Engineer: The target is a STAS domain-containing protein from Cytophagales: MKSFTDIIRRQFNLLLSVFTFGESENENNEEITISNNCSGNMDTVGDVQYLYLTIQGVLDPDEFEKIMEWGLEKISKGNINIIINSSDLRAMPGQSIKYMEEEWLPNALKENIKLIVFIRPKDLFGYISLESISKRYPIINYKFVPSLLDAQLEILKAN

The starting minibinder is: DFLRRNFPGELRVIRDQVVKFVRRKGMSDEELDEILEEVIEILRLPPEEAEERIRRLRERLHA

The two are predicted to dock like this:
């Protein structure tokens, strides 16, 4: 039997999915779609604005760099909280890992990034890739969480 | 209330998402109140009943 808390949280997650369905059609939020595997938008929870990025599948390095550069632009304008939905990430090419370690993360640090919350990959290789990147820059506040609800709770806790 | 004591963050998240949904769809304040009441009611149901009610809610709101 799942714990009582796990049962209630499952119901919250199911309800959340009802109300977030079709969110990409939100006319009042900035958004971008690079591909089926790489997209992003601005969103809020409570009074806190955050950058929401989706990366999934086997990443194309050029698409990945485009979505992450879009993210840096938003960070440079004061958006210092990020959710990266990587739940369906299967593989991160070495070029993309190198880009994160050598270019993206150093620049995000210069822009005073506060919190990166990953919705963690279900796939082991996807998760290992992201975990290795996070260990390279341990001064950044990273969280790996199982769901969007948990990610939004982390945003609320930090702010 | 049990939910408010034990799941305050979760309630805040779901309430904010319902408000955003209602605004996106152009629904009234009365419809917002009805949906919020239904969400709370569903959260108090046993899991199997809650899941069926959630399926019906999804169908109604996205029909």

How does it sit?

Analyst: Its helices 2, 3 and 4 gather around a target helix bearing Phe12, Leu15 and Phe19. Binder helix 2 also reaches the target's Thr44 strand and Leu149 helix. All structures and outcomes here are computed, not measured.

Engineer: What does Arg12Phe+Glu51Asp+Leu61Phe do, across helices 2 and 4?

Analyst: It scores above the start and becomes the running best. Binder Arg12 touches only target Leu156, while phenylalanine adds Val45 and Gly46, plausibly suiting that nonpolar patch. Asp51 keeps the salt bridge to target Arg10 but leaves Leu14, and position 61 still meets target Phe19. All three carry forward.

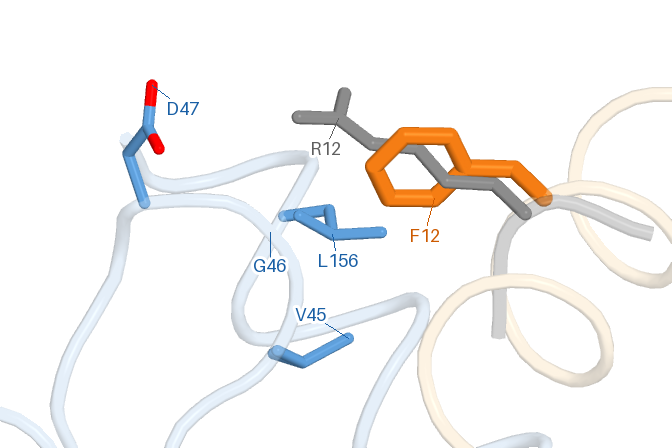
Arg12Phe near target Val45, Gly46 and Leu156, with the old side chain gray, the new orange and target residues blue. Each close-up shows one of several predicted models, with close polar atoms joined by dashes; the text follows the consensus of the predictions, so the two can differ.

Engineer: And Asp16Gly+Gln17Arg, in helix 2?

Analyst: Predicted affinity decreases sharply, with no reliable placement. Binder Asp16 normally hydrogen-bonds to target Gly46's backbone, and Gln17 lies against target Leu16 and Thr20. Glycine may loosen the helix, and arginine may fit poorly there.

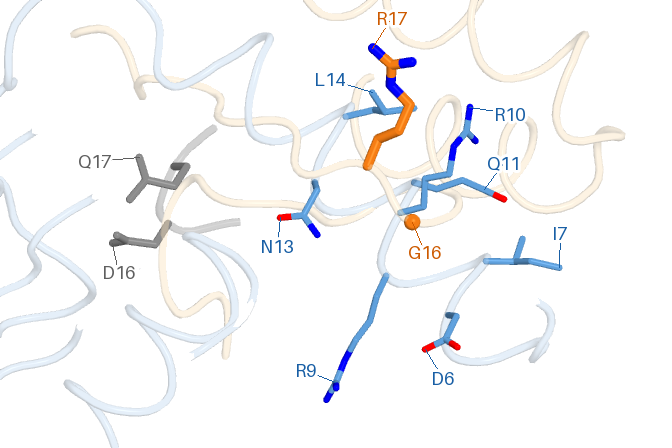
Asp16Gly+Gln17Arg laid onto the earlier pose, with target Arg9, Arg10, Gln11 and Leu14.

Engineer: What about Leu43Lys+Ile54Phe+His62Met, in helices 3 and 4?

Analyst: The calculation strongly disfavors it, and the binder shifts. Lys43 hydrogen-bonds to target Gln11 but gives up leucine's packing on Phe12 and Leu15. Phe54 trades target Leu15 for Val18, and Met62 loses histidine's bond to Val18's backbone. Uncovering Leu15 may be costly.

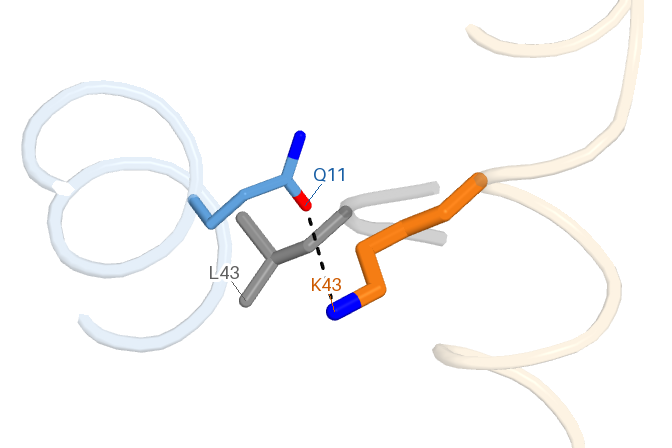
Leu43Lys beside target Gln11, with the old binder laid onto the new pose.

Engineer: How does Asp16Asn+Asp51Asn fare?

Analyst: It scores below the running best. Asn16 keeps the bond to target Gly46, while Asn51 exchanges the Arg10 salt bridge for a hydrogen bond to target Gln11. That lost charge pair is a plausible cause, though both positions become neutral together.

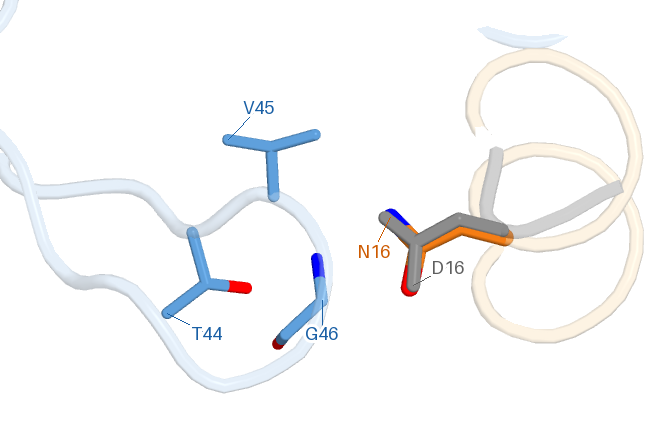
Asp16Asn with target Thr44, Val45 and Gly46.

Engineer: What happens with Ile14Trp+Leu43Met?

Analyst: This mutant scores far below the running best and has no dependable pose. Both original residues nestle against target Phe12 and Leu15. Tryptophan may crowd that space, but methionine cannot be cleared.

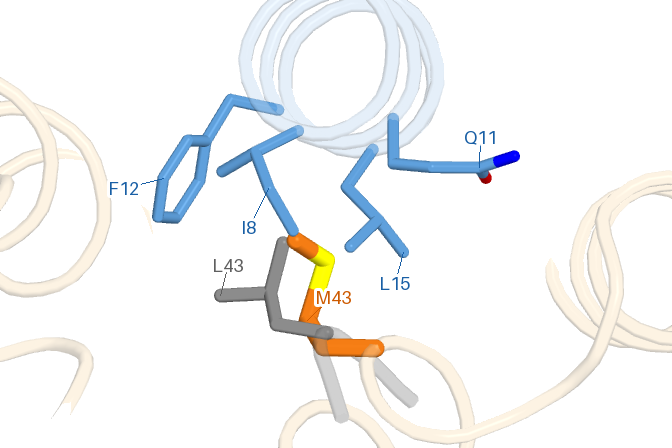
Leu43Met with target Ile8, Gln11, Phe12 and Leu15.

Engineer: And Lys20His+His62Ile?

Analyst: It is heavily disfavored, leaving the binding mode uncertain. Binder Lys20 pairs with target Asp43 and hydrogen-bonds to Thr44, while His62 bonds to target Val18's backbone. Histidine probably lacks lysine's reach, and isoleucine's side chain cannot hydrogen-bond.

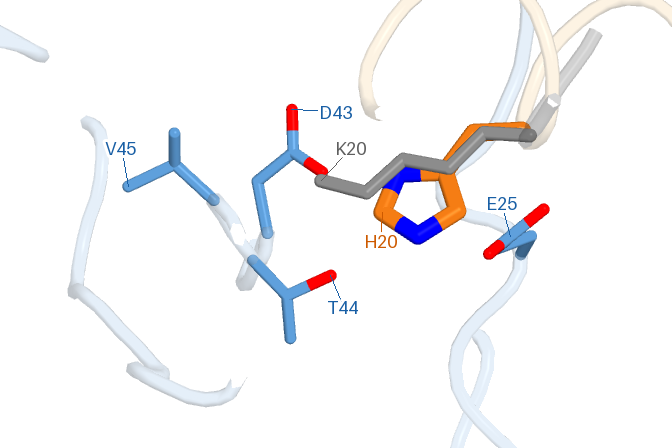
Lys20His laid onto the earlier pose, near target Asp43, Thr44 and Val45.

Engineer: What does Phe12Arg+Asp51Glu give?

Analyst: Predicted affinity decreases. These reversals leave only Leu61Phe from the first mutant. Arg12 loses target Val45 and Gly46, while Glu51 regains target Leu14. So binder Phe12 and Asp51 help as a pair, their shares unresolved.

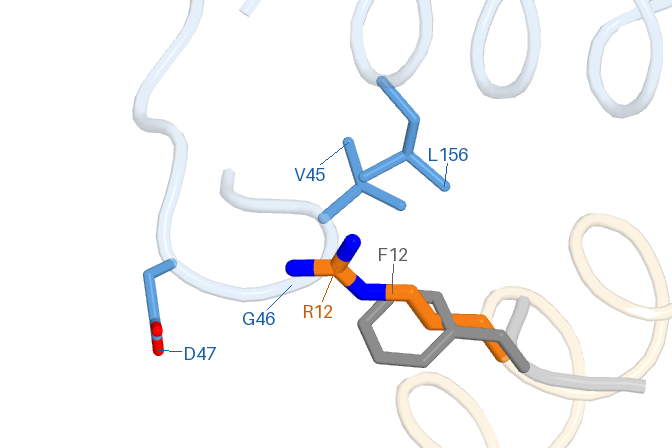
Phe12Arg with target Val45, Gly46 and Leu156.

Engineer: How about Glu10Leu+Phe21Ala, in helix 2?

Analyst: The calculation disfavors it. Leu10 still touches target Phe12 and Leu149 but loses Leu153 and the Arg9 salt bridge. Ala21 still meets target Phe19, presumably covering less than the ring does.

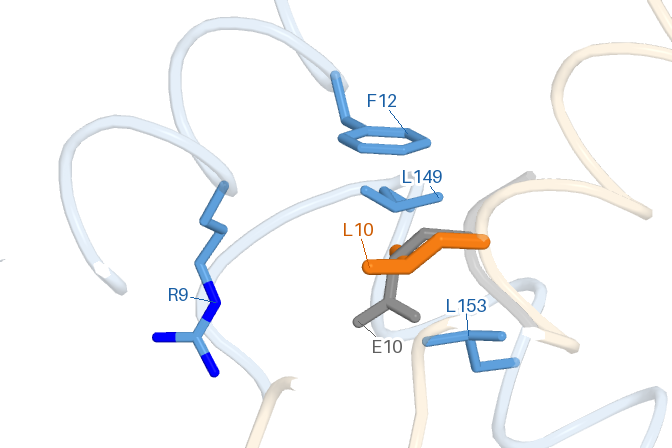
Glu10Leu with target Arg9, Phe12, Leu149 and Leu153.

Engineer: And Leu11Ala+Val13Lys, along the same helix?

Analyst: Predicted affinity decreases steeply, and no convincing complex emerges. Binder Leu11 rests on target Phe12, and Val13 on target Leu149, Gln152 and Leu153. Alanine may leave a gap, while lysine would put charge among leucines.

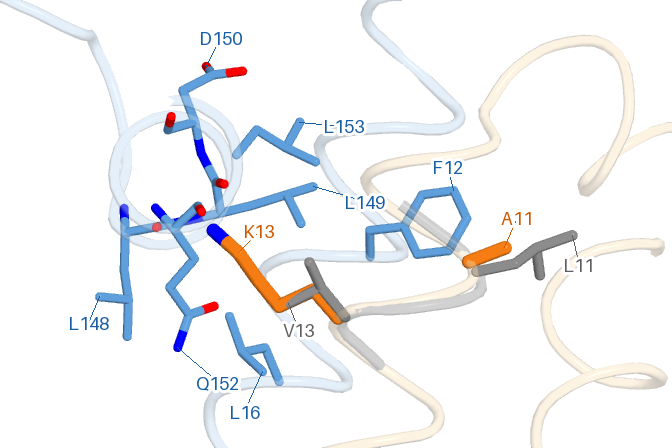
Leu11Ala+Val13Lys laid onto the earlier pose, with target Phe12, Leu149, Gln152 and Leu153.

Engineer: What of Leu3His+Val18Gln+Ala50Leu?

Analyst: It scores far below the running best, its placement unresolved. Binder Leu3 only grazes target Ile8, Val18 meets target Phe19, and Ala50 sits against target Gln11. A polar group beside Phe19 or extra bulk beside Gln11 could be responsible.

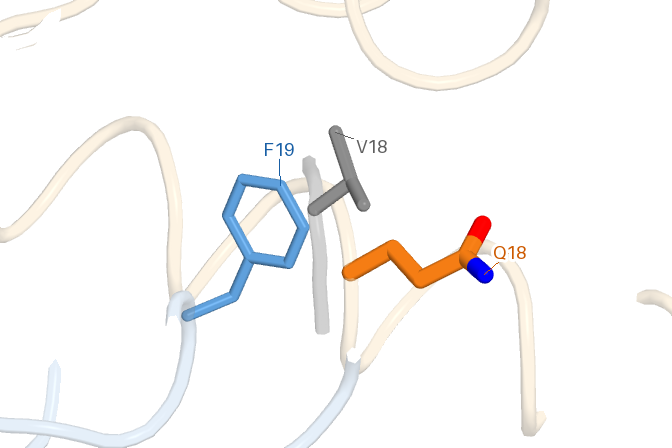
Val18Gln laid onto the earlier pose, beside target Phe19.

Engineer: And Glu10Asp+Arg24Leu?

Analyst: This is strongly disfavored, without a trustworthy pose. Aspartate keeps the charge but may be too short to both pair with target Arg9 and pack like glutamate. Leucine cannot replace binder Arg24's hydrogen bonds to the backbone of target Phe19 and Glu23.

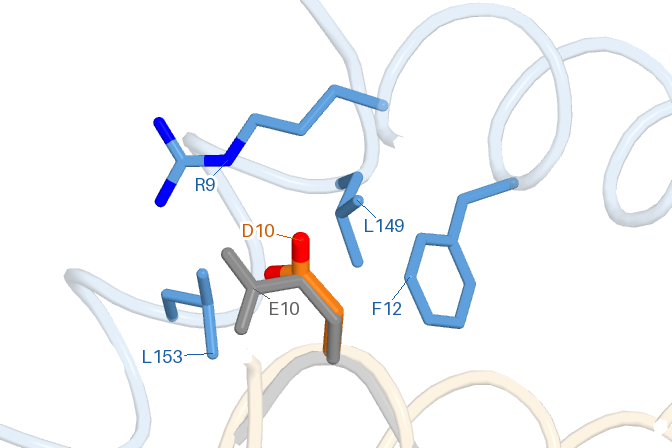
Glu10Asp laid onto the earlier pose, with target Arg9, Phe12, Leu149 and Leu153.

Engineer: How does Lys20Glu+Leu43Val compare?

Analyst: It scores below the running best. Glu20 loses lysine's contacts with target Asp43 and Thr44, perhaps repelled by the aspartate. The shorter Val43 keeps target Gln11 and Phe12 but misses Leu15.

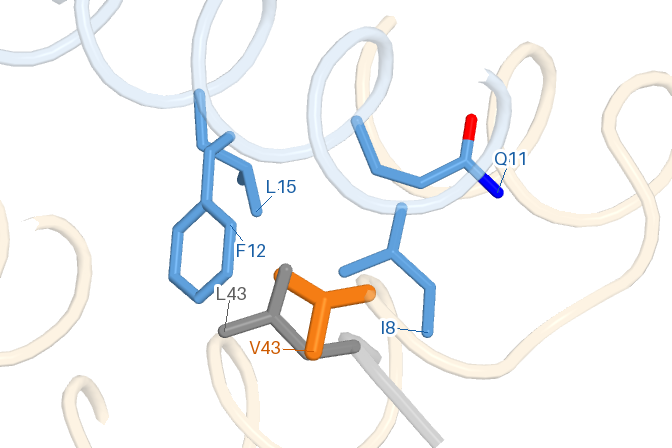
Leu43Val with target Ile8, Gln11, Phe12 and Leu15.

Engineer: What about Glu10Tyr+Ile42Trp?

Analyst: A large decrease in predicted affinity follows. Tyr10 retains the packing and hydrogen-bonds to target Arg9 and Asp150, but the salt bridge goes. Trp42, in helix 3, loses isoleucine's contact with target Leu15 and its backbone bond to Gln11, possibly through excess bulk.

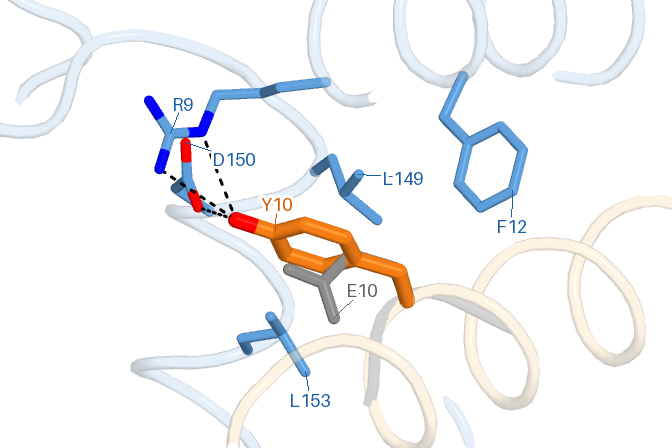
Glu10Tyr with target Arg9, Phe12, Leu149, Asp150 and Leu153.

Engineer: And Leu11Asn+Gln17Asn+Phe21Asp?

Analyst: The calculation heavily disfavors it and settles on no firm pose. Polar groups replace the binder's hydrophobic partners for target Phe12 and Phe19, which probably hurts. Asn17 also shortens a side chain that lies on target Leu16 and Thr20.

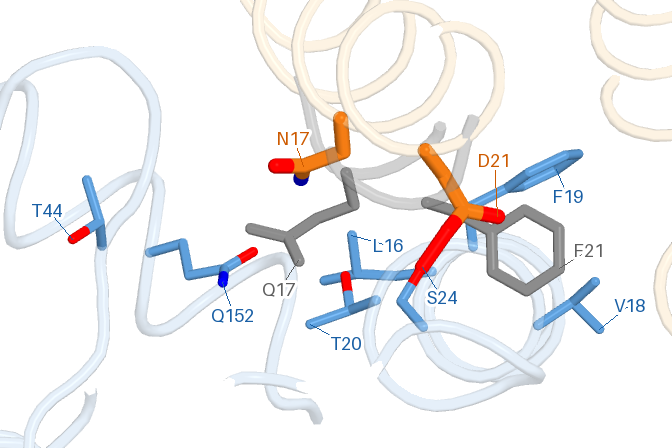
Gln17Asn+Phe21Asp with target Leu16, Phe19 and Thr20.

Engineer: What does Gly9Ser+Leu45Tyr do, in helix 2 and the loop after helix 3?

Analyst: It scores far above the running best and replaces it. Position 9 only brushes target Leu153 either way. Leu45 skims target Gln11, whereas Tyr45 hydrogen-bonds to it through the backbone, and Ile42's bond to it disappears. Binder Gln17 and Lys20 gain bonds to the backbone of target Thr44 and Gly46 respectively, although the Asp43 salt bridge goes. Serine may steady the helix, but the contacts don't fully explain so large a gain.

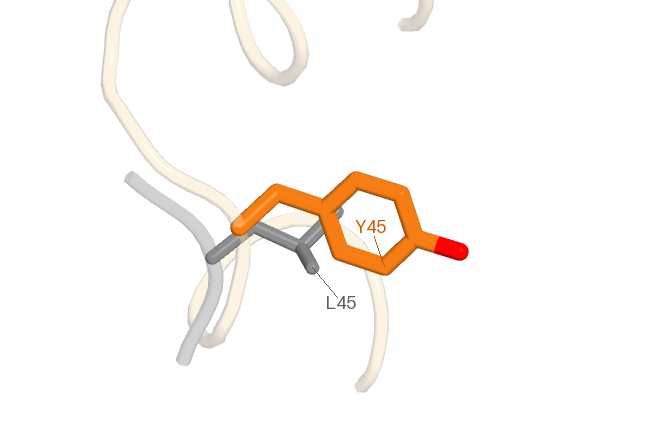
Leu45Tyr, with no target residue close enough to draw.

Engineer: And Asn6Asp, in helix 1?

Analyst: Predicted affinity increases, and the mutation is kept. Neither side chain contacts the target steadily, so the effect seems indirect. Binder Phe2 gains target Ile8, Leu3 gains target Phe12, and Asp51 adds a hydrogen bond to target Gln11.

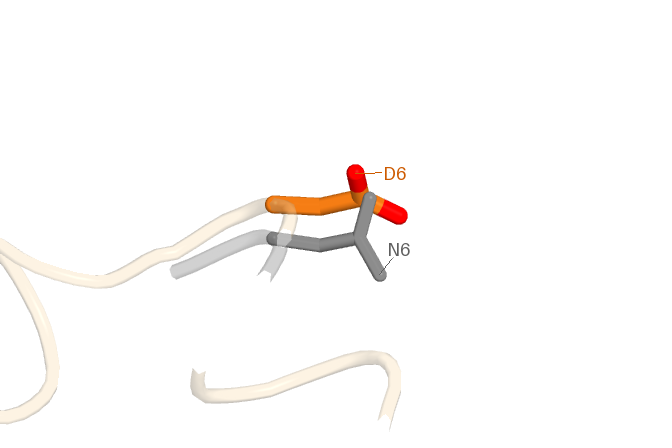
Asn6Asp, with no target residue near enough to show.

Engineer: Which design is best overall?

Analyst: The one carrying Asn6Asp+Gly9Ser+Arg12Phe+Leu45Tyr+Glu51Asp+Leu61Phe. It scores far above the start, with a confidently predicted interface: DFLRRDFPSELFVIRDQVVKFVRRKGMSDEELDEILEEVIEILRYPPEEADERIRRLRERFHA

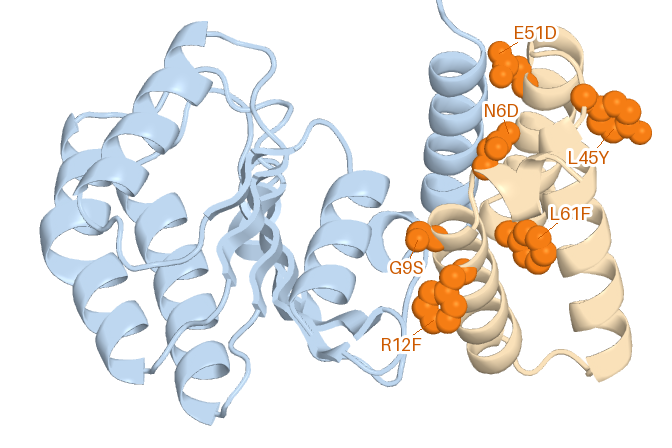
The final complex, target pale blue and binder pale orange, with side chains that differ from the start as orange spheres.

Engineer: So what does this target want?

Analyst: The predictions favor hydrophobic cover for target Phe12, Leu15 and Phe19: aliphatic side chains at binder positions 11, 14, 18, 42, 43 and 54, and phenylalanine at 21. Binder Val13 and Phe12 extend that cover toward target Leu149 and Leu156.

Around it, they favor binder Glu10 and Asp51 facing target Arg9 and Arg10, and Asp16, Gln17 and Lys20 hydrogen-bonding to target Thr44 and Gly46. Away from the core, they favor Asp6 and the Ser9 and Tyr45 pair.

They disfavor mutants that put charged or polar groups into the hydrophobic cover, place tryptophan beside target Leu15, or disturb those flanking polar contacts. Most mutations come in combinations, so these single-position preferences remain inferences.